Biochemist: The target is the bacterial molybdopterin synthase sulfur carrier subunit.

Its sequence is: MIKVLFFAQVRELVACDELSLPCDYATAEALRAALCERGDKWALALEAGKLLVAINQTLVPLDTPIHDGDEVAFFPPVTGG

The starting binder is: DPAFERQLRVVYEMFEELVEREMPHFSERRKREALKDFRFILRVLAQNFRRENPGASPGELWDYMFRLMYRLFDLLKQ

The predicted pose of the binder on its target:
Amino acid sequence: MIKVLFFAQVRELVACDELSLPCDYATAEALRAALCERGDKWALALEAGKLLVAINQTLVPLDTPIHDGDEVAFFPPVTGG
Amino acid sequence: DPAFERQLRVVYEMFEELVEREMPHFSERRKREALKDFRFILRVLAQNFRRENPGASPGELWDYMFRLMYRLFDLLKQ
Repeated sequence: MIKVLFFAQVRELVACDELSLPCDYATAEALRAALCERGDKWALALEAGKLLVAINQTLVPLDTPIHDGDEVAFFPPVTGG
Repeated sequence: DPAFERQLRVVYEMFEELVEREMPHFSERRKREALKDFRFILRVLAQNFRRENPGASPGELWDYMFRLMYRLFDLLKQ
């Protein structure tokens, strides 16, 4: 199982602060893409290029592998970048 | 690292004061959400700054965190 957290505008758009999901995603990008399929607000909130991801409180690239027991957090970029 | 934890705590308190001063009309729930978001995001980005800049002075880390606090404040008040 993995824990998925949403912060700031991402949380507000998807109306969800936390999910518990099976560890069925090879990378944070695979998880992001799967979550985008939940609906238009999810696709908007999790748009590639407008999103930061942390795994176990470490900022990582989207192509970083996910492992069982990981905490994956999505939040918006801070610098507008 | 106890020094880093102390620096984070100082900035957390400064952010809380900033929210109370600049956003008195926000509900207590909205203020708690902003503080929760800030604590998480500041820690993640400050840790990343230290990793990317291992030679950074204490003053450079303070400057980074203060600038980040104001940018996060603008982001989170929306």

All the structures and binding effects we discuss are a model's predictions, with nothing measured at the bench. What happens with P2R and E33N?

Structural biologist: The model finds this variant more likely to bind, so it becomes the parent sequence, the base for further changes. In the binder's second helix, Glu33 lies against target Arg11 but close to the negative charge of target Glu12. Asn33 keeps the arginine contact and plausibly relieves the repulsion. Position 2 has no lasting contact either way, though its contribution can't be separated.

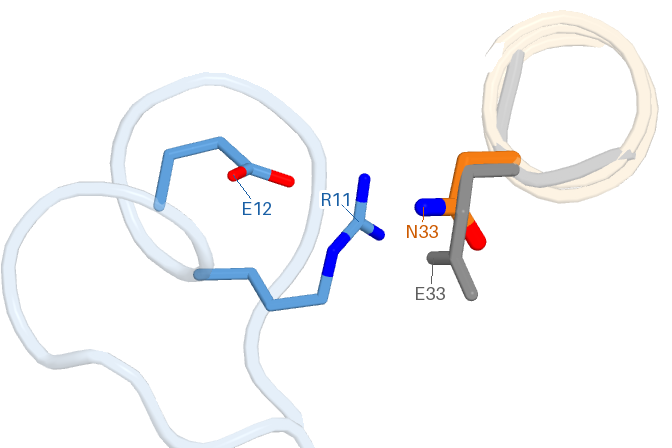
E33N beside target Arg11 and Glu12, with the old side chain gray, the new one orange and target residues blue. Each close-up shows one of several predicted models, with close polar atoms joined by dashes; the text counts only contacts that most of the models share.

Biochemist: What about Y64I, L68I and L72A?

Structural biologist: Binding is predicted to be less likely, so the parent sequence stays. All three lie in the third helix. Binder Tyr64 rests on target Gly81, a contact isoleucine loses, while Ile68 and Ala72 only graze target Val78, which both leucines cover. Thinner hydrophobic packing may be the cost.

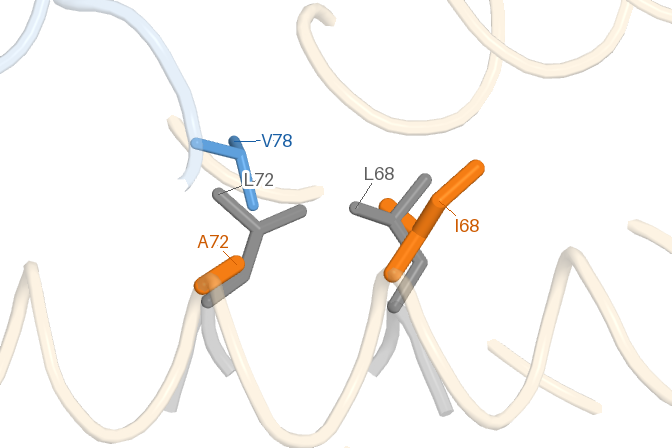
L68I and L72A with target Val78.

Biochemist: And I41V with R71Q?

Structural biologist: That variant is less likely to bind, by the model, and is dropped. Binder Val41 still meets target Phe75, with a smaller side chain. Binder Arg71 lies along target Thr79 and Gly80, hydrogen bonding to the Thr79 backbone, whereas glutamine settles against target Val78. Binder Phe40 also picks up target Gln57. Neither change can be blamed alone.

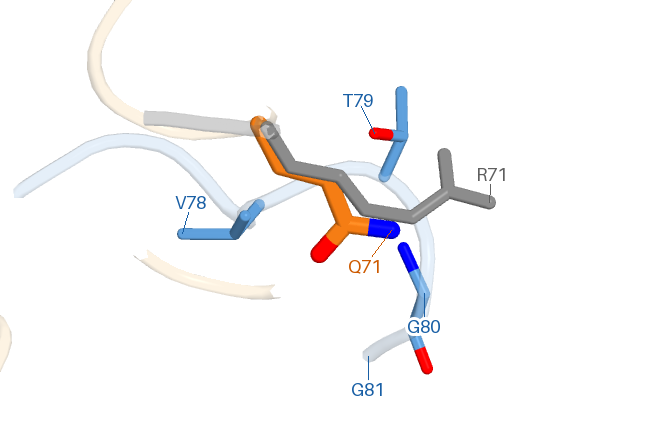
R71Q with target Val78 through Gly81.

Biochemist: How do N33E, I41F and V44W fare?

Structural biologist: They make binding far less likely in the model, which finds no reliable placement for the binder. In the parent sequence, which we keep, Val44 nestles among target Ala54, Gln57, Leu59 and Phe75, and binder Ile41 also touches Phe75. Aromatic rings may be too bulky there, and position 33 regains its negative charge, but these are inferences from the old contacts.

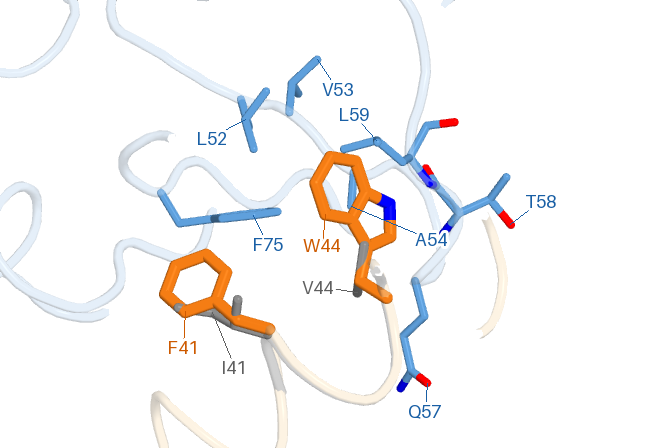
V44W and I41F laid onto the parent's pose, near target Ala54, Gln57, Leu59 and Phe75.

Biochemist: What do E17R and D74R do?

Structural biologist: They raise the predicted likelihood of binding, and both join the parent sequence. Neither position, in the first and third helices respectively, holds a steady target contact before or after, and binder Arg71 actually loses its hydrogen bond to target Thr79. The binder's net charge shifts in the positive direction, but the contacts don't explain the gain.

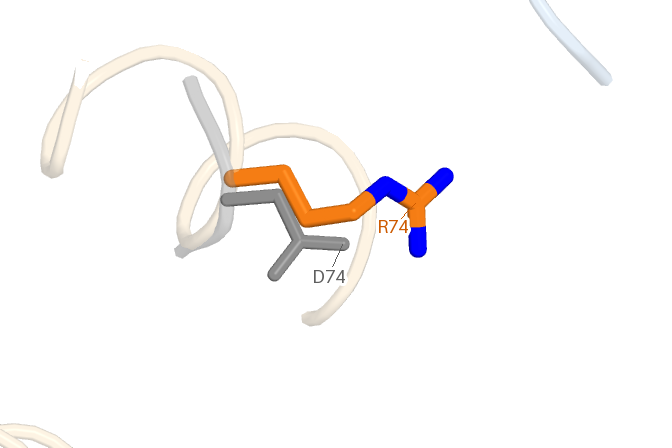
D74R, with no target residue near enough to draw.

Biochemist: And N48H with S57T?

Structural biologist: The modelled chance of binding is about the same, so neither is adopted. Histidine at binder position 48 leans on target Leu59 just as asparagine does. Binder position 57 is in a loop and engages the target with neither side chain.

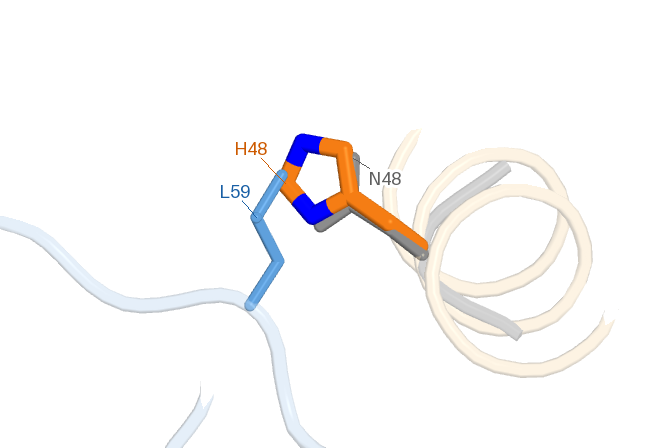
N48H beside target Leu59.

Biochemist: What if N48H comes with R71A?

Structural biologist: The variant is about as likely to bind, by the model, and the parent sequence stands. Binder His48 keeps target Leu59, though binder Arg51 loses its hydrogen bond to that residue's backbone. By now binder Arg71 only brushes target Val78, Thr79 and Gly80, and alanine does likewise, suggesting that the long side chain adds little.

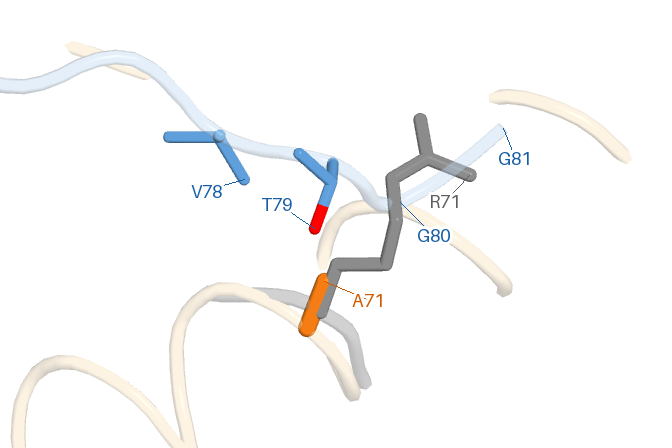
R71A with target Val78 through Gly81.

Biochemist: And P24A, R71A and K77S together?

Structural biologist: This combination is more likely to bind, the model says, and becomes the parent sequence. Binder Ala71 skims target Val78 and Thr79, giving up a faint touch on Gly80. Binder positions 24, in a loop, and 77, in the third helix, have no stable contacts before or after. R71A brings no gain alongside N48H, so its partners here may matter, but the contacts don't reveal how.

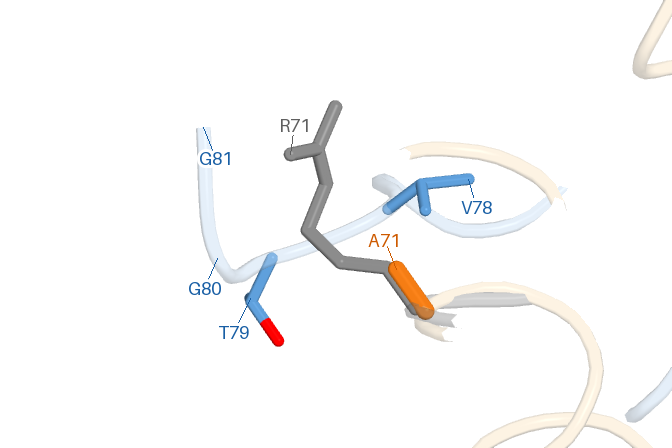
R71A near target Val78, Thr79, Gly80 and Gly81.

Biochemist: What comes of I41K and N48Q?

Structural biologist: Predicted binding becomes much less likely, with no trustworthy complex, and both are discarded. Binder Ile41 normally sits against target Phe75, and binder Asn48 against target Leu59. Lysine would bring a charge onto a hydrophobic surface, where shedding water is costly. That is my main suspect, although the glutamine could contribute.

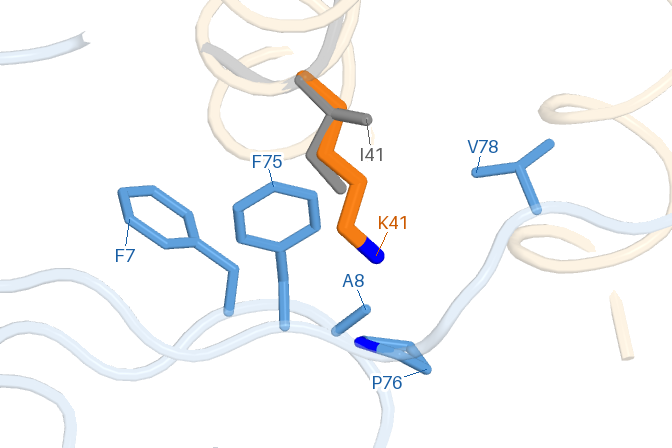
I41K laid onto the parent's pose, near target Phe7, Ala8, Phe75, Pro76 and Val78.

Biochemist: How about D37E, R51E and L68E?

Structural biologist: By the model, that variant is far less likely to bind, so it is set aside. Binder Glu37 keeps aspartate's contact with target Phe7, its salt bridge to Arg11 and its hydrogen bond to the Ala8 backbone, but no longer fits snugly against Ala8. Binder position 51 stays marginal, while Glu68 trades leucine's hydrophobic contact with target Val78 for a glancing one.

Elsewhere, binder Phe40 leaves target Phe75 for Leu5 and Gln57, and binder Ile41 gains target Phe7. Binder Asn33 loses target Arg11, and the salt bridge from binder Lys36 to target Asp17 breaks. The second helix seems to shift.

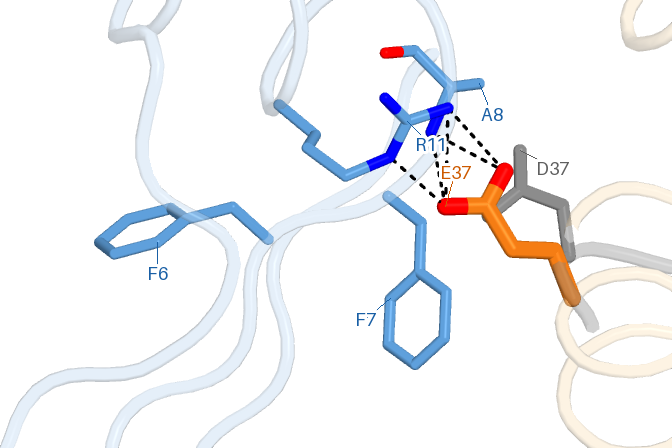
D37E with target Phe6, Phe7, Ala8 and Arg11.

Biochemist: And K36H, D37E and L75Y?

Structural biologist: Again the computed likelihood of binding falls sharply, and nothing carries forward. Binder His36 gives up the salt bridge to target Asp17 and only grazes Phe7. Binder Tyr75 sits more firmly on target Val78 than leucine does, and binder Leu45 gains target Phe75. Glu37 again keeps its polar bonds but loses packing against target Ala8, while binder Asn33 and Phe40 lose target Arg11 and Phe75 respectively. The repeated pattern suggests that glutamate's extra methylene displaces the helix, though neither variant isolates it.

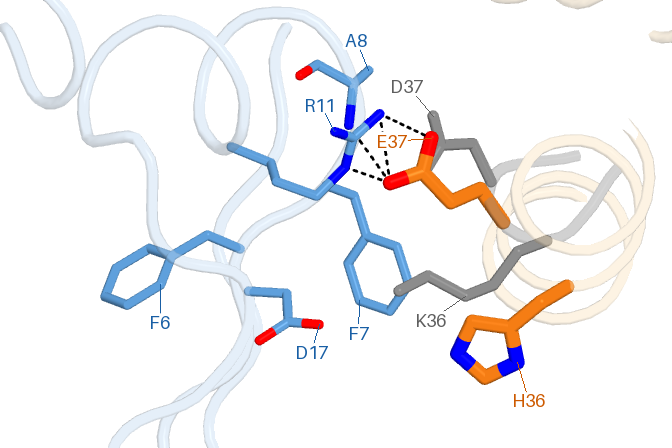
D37E and K36H with target Phe7, Ala8, Arg11 and Asp17.

Biochemist: What is the effect of F40V and L72W?

Structural biologist: The model makes binding less likely, so we keep the parent sequence. Binder Phe40 spans target Phe7, Ala73 and Phe75, all on strands, while valine reaches only Phe7. Binder Trp72 adds target Ala8 and Pro76 to its Val78 contact, and the third helix gains on the target's tail. However, binder Lys36 loses its salt bridge, Asp37 its packing on target Ala8, and binder Gln47 its hydrogen bond to target Gln57. The added packing apparently can't offset the second helix's losses.

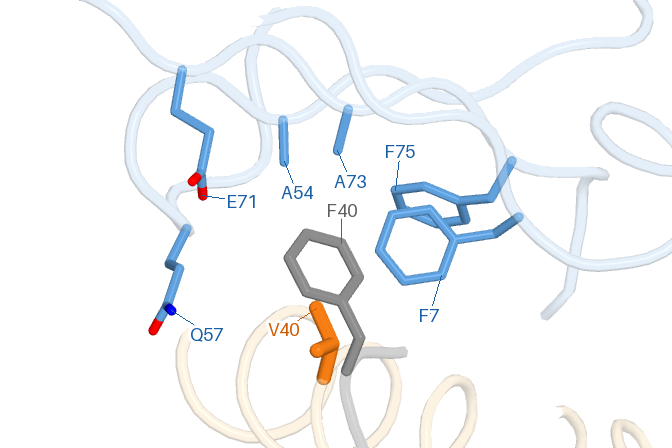
F40V with target Phe7, Ala73, Phe75 and their neighbors.

Biochemist: And R43P, N48H and G59A?

Structural biologist: They leave the predicted chance of binding roughly level and aren't kept. Binder Pro43 loses arginine's light touch on target Gln57, His48 still meets target Leu59, and binder position 59 remains uninvolved. Binder Val44 loses target Ala54, and binder Gln47 its hydrogen bond. Proline often distorts a helix, yet little net cost appears here.

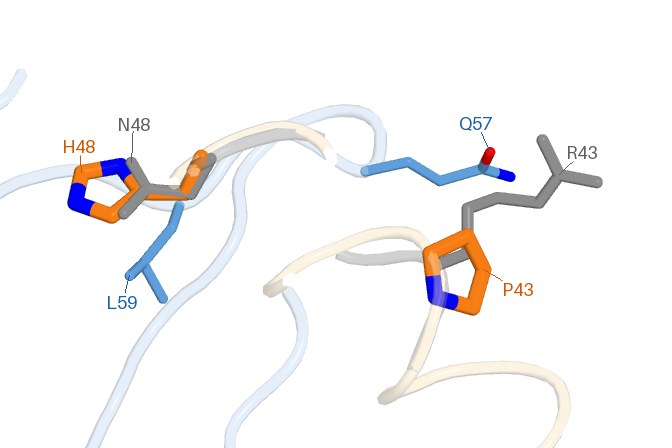
N48H and R43P with target Gln57 and Leu59.

Biochemist: What about A3I, Q47A and L61Q?

Structural biologist: Binding looks neither more nor less likely to the model, and the parent sequence is unchanged. Alanine removes binder Gln47's hydrogen bond to the backbone of target Gln57, and the other two positions lack steady contacts throughout. That bond seems dispensable, perhaps because water can replace it.

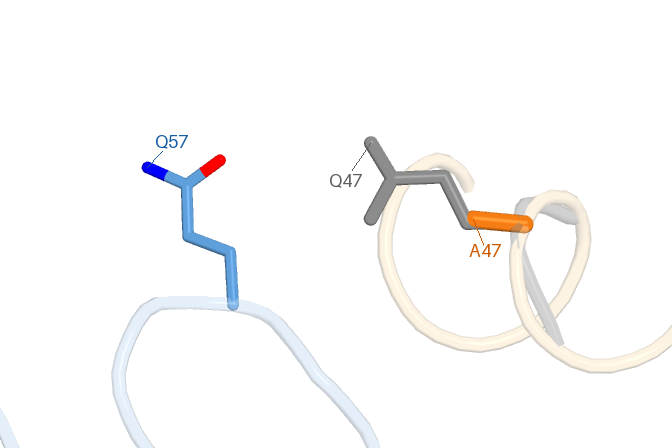
Q47A beside target Gln57.

Biochemist: How do N33M and F40M turn out?

Structural biologist: The pair is less likely to bind, according to the model, and is left behind. Binder Met33 still meets target Arg11, and Met40 reaches target Phe7, Ala73 and Phe75, so the contacts alone don't explain it. A flexible chain may match those aromatic residues less well than a rigid ring does, or position 33 may prefer a polar group.

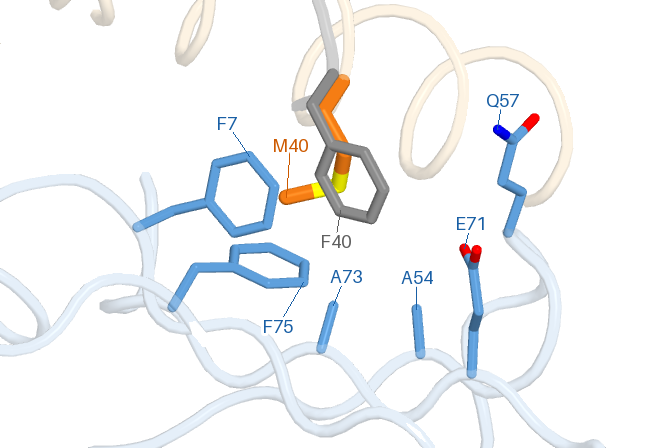
F40M with target Phe7, Ala73, Phe75 and their neighbors.

Biochemist: And F26A, N48H and S57T?

Structural biologist: The model sees no real difference in the likelihood of binding, so the parent sequence remains. Binder loop positions 26 and 57 make no persistent target contact in either form, and histidine again stands in for asparagine against target Leu59.

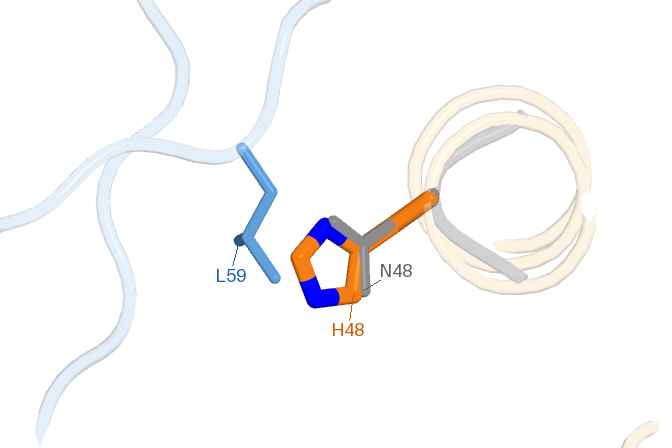
N48H next to target Leu59.

Biochemist: What happens with D37H, V44L and L72S?

Structural biologist: That variant is far less likely to bind in the prediction, has no dependable docking arrangement, and is dropped. Histidine would forfeit binder Asp37's salt bridge to target Arg11, leucine may crowd the site around target Ala54 where valine fits, and serine would withdraw hydrophobic cover from target Val78. Any of these could contribute.

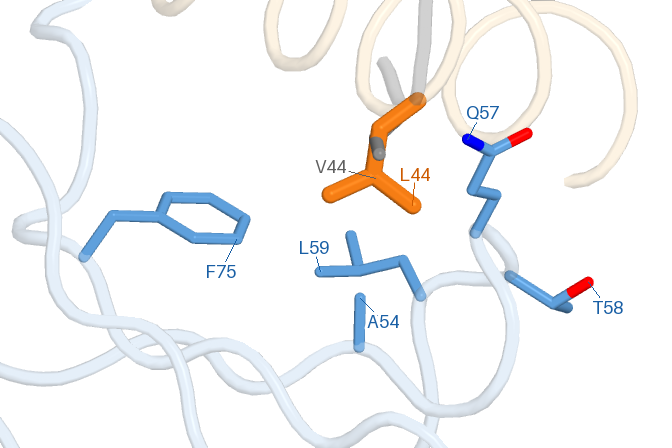
V44L among target Ala54, Gln57, Thr58, Leu59 and Phe75.

Biochemist: And A3I, Y12T and L61Q?

Structural biologist: Modelled binding is about as likely as before, and none is retained. These first- and third-helix positions have no steady hold on the target before or after. Binder Phe40 gains target Gln57 while binder Gln47 loses its hydrogen bond there, again suggesting that the bond is optional.

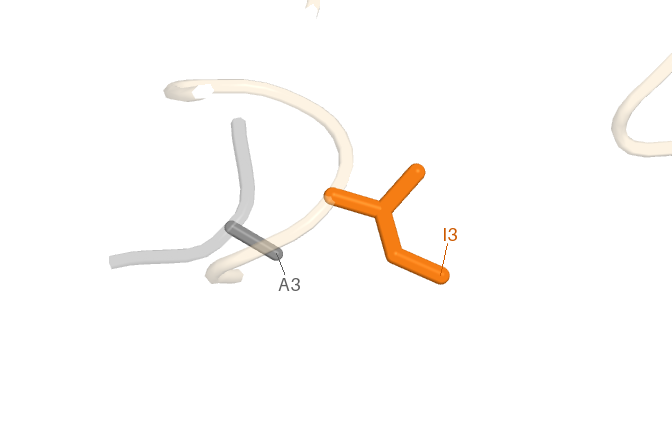
A3I, with no target residue near enough to draw.

Biochemist: What of K31R, L35I and N48H?

Structural biologist: The computed chance of binding hardly moves, so the parent sequence holds. Binder positions 31 and 35 receive conservative changes in the second helix and form no lasting target contact, while His48 preserves the contact with target Leu59.

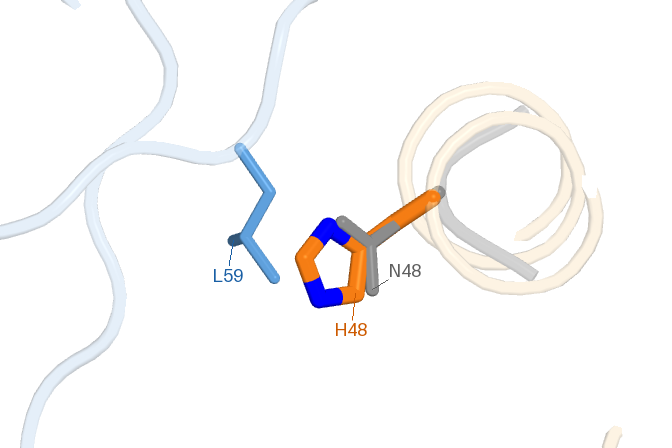
N48H with target Leu59.

Biochemist: Which design comes out best overall?

Structural biologist: The one carrying P2R, E17R, P24A, E33N, R71A, D74R and K77S. By the model, it is far more likely to bind than the starting binder, and its interface is predicted with confidence.

Its sequence is: DRAFERQLRVVYEMFERLVEREMAHFSERRKRNALKDFRFILRVLAQNFRRENPGASPGELWDYMFRLMYALFRLLSQ

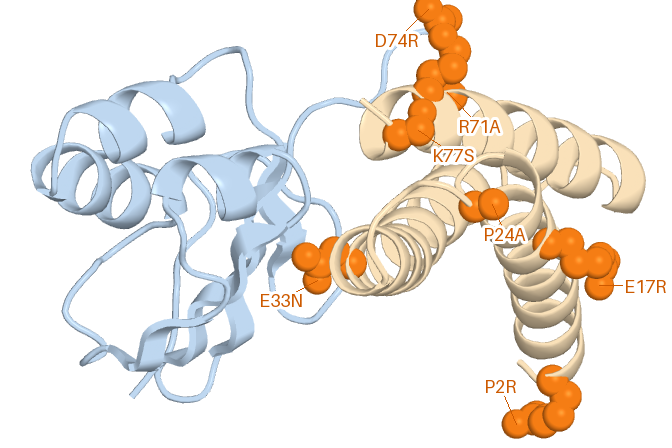
The whole final complex, with the target pale blue, the binder pale orange and side chains that differ from the start as orange spheres.

Biochemist: So what does this target want from a binder?

Structural biologist: The predictions favor a helix with closely fitted hydrophobic side chains: phenylalanine at binder position 40 across target Phe7, Ala73 and Phe75, isoleucine at 41 on Phe75, and a compact valine at 44 among Ala54, Gln57, Leu59 and Phe75. Binder leucines 45, 68 and 72 cover target Val78, and binder Leu76 meets target Ala8.

Alongside, they favor a short aspartate at binder position 37 for target Arg11 and the Ala8 backbone, lysine at 36 for target Asp17, and neutral asparagine at 33 near target Glu12. Binder positions 47 and 71 appear to tolerate alanine, and 48 histidine.

Because the changes come in groups, individual preferences are inferred. Still, the predictions argue against charge at binder positions 41 or 68, extra bulk at 41 or 44, a longer side chain at 37, losing the ring at 40, and trimming the leucines around target Val78.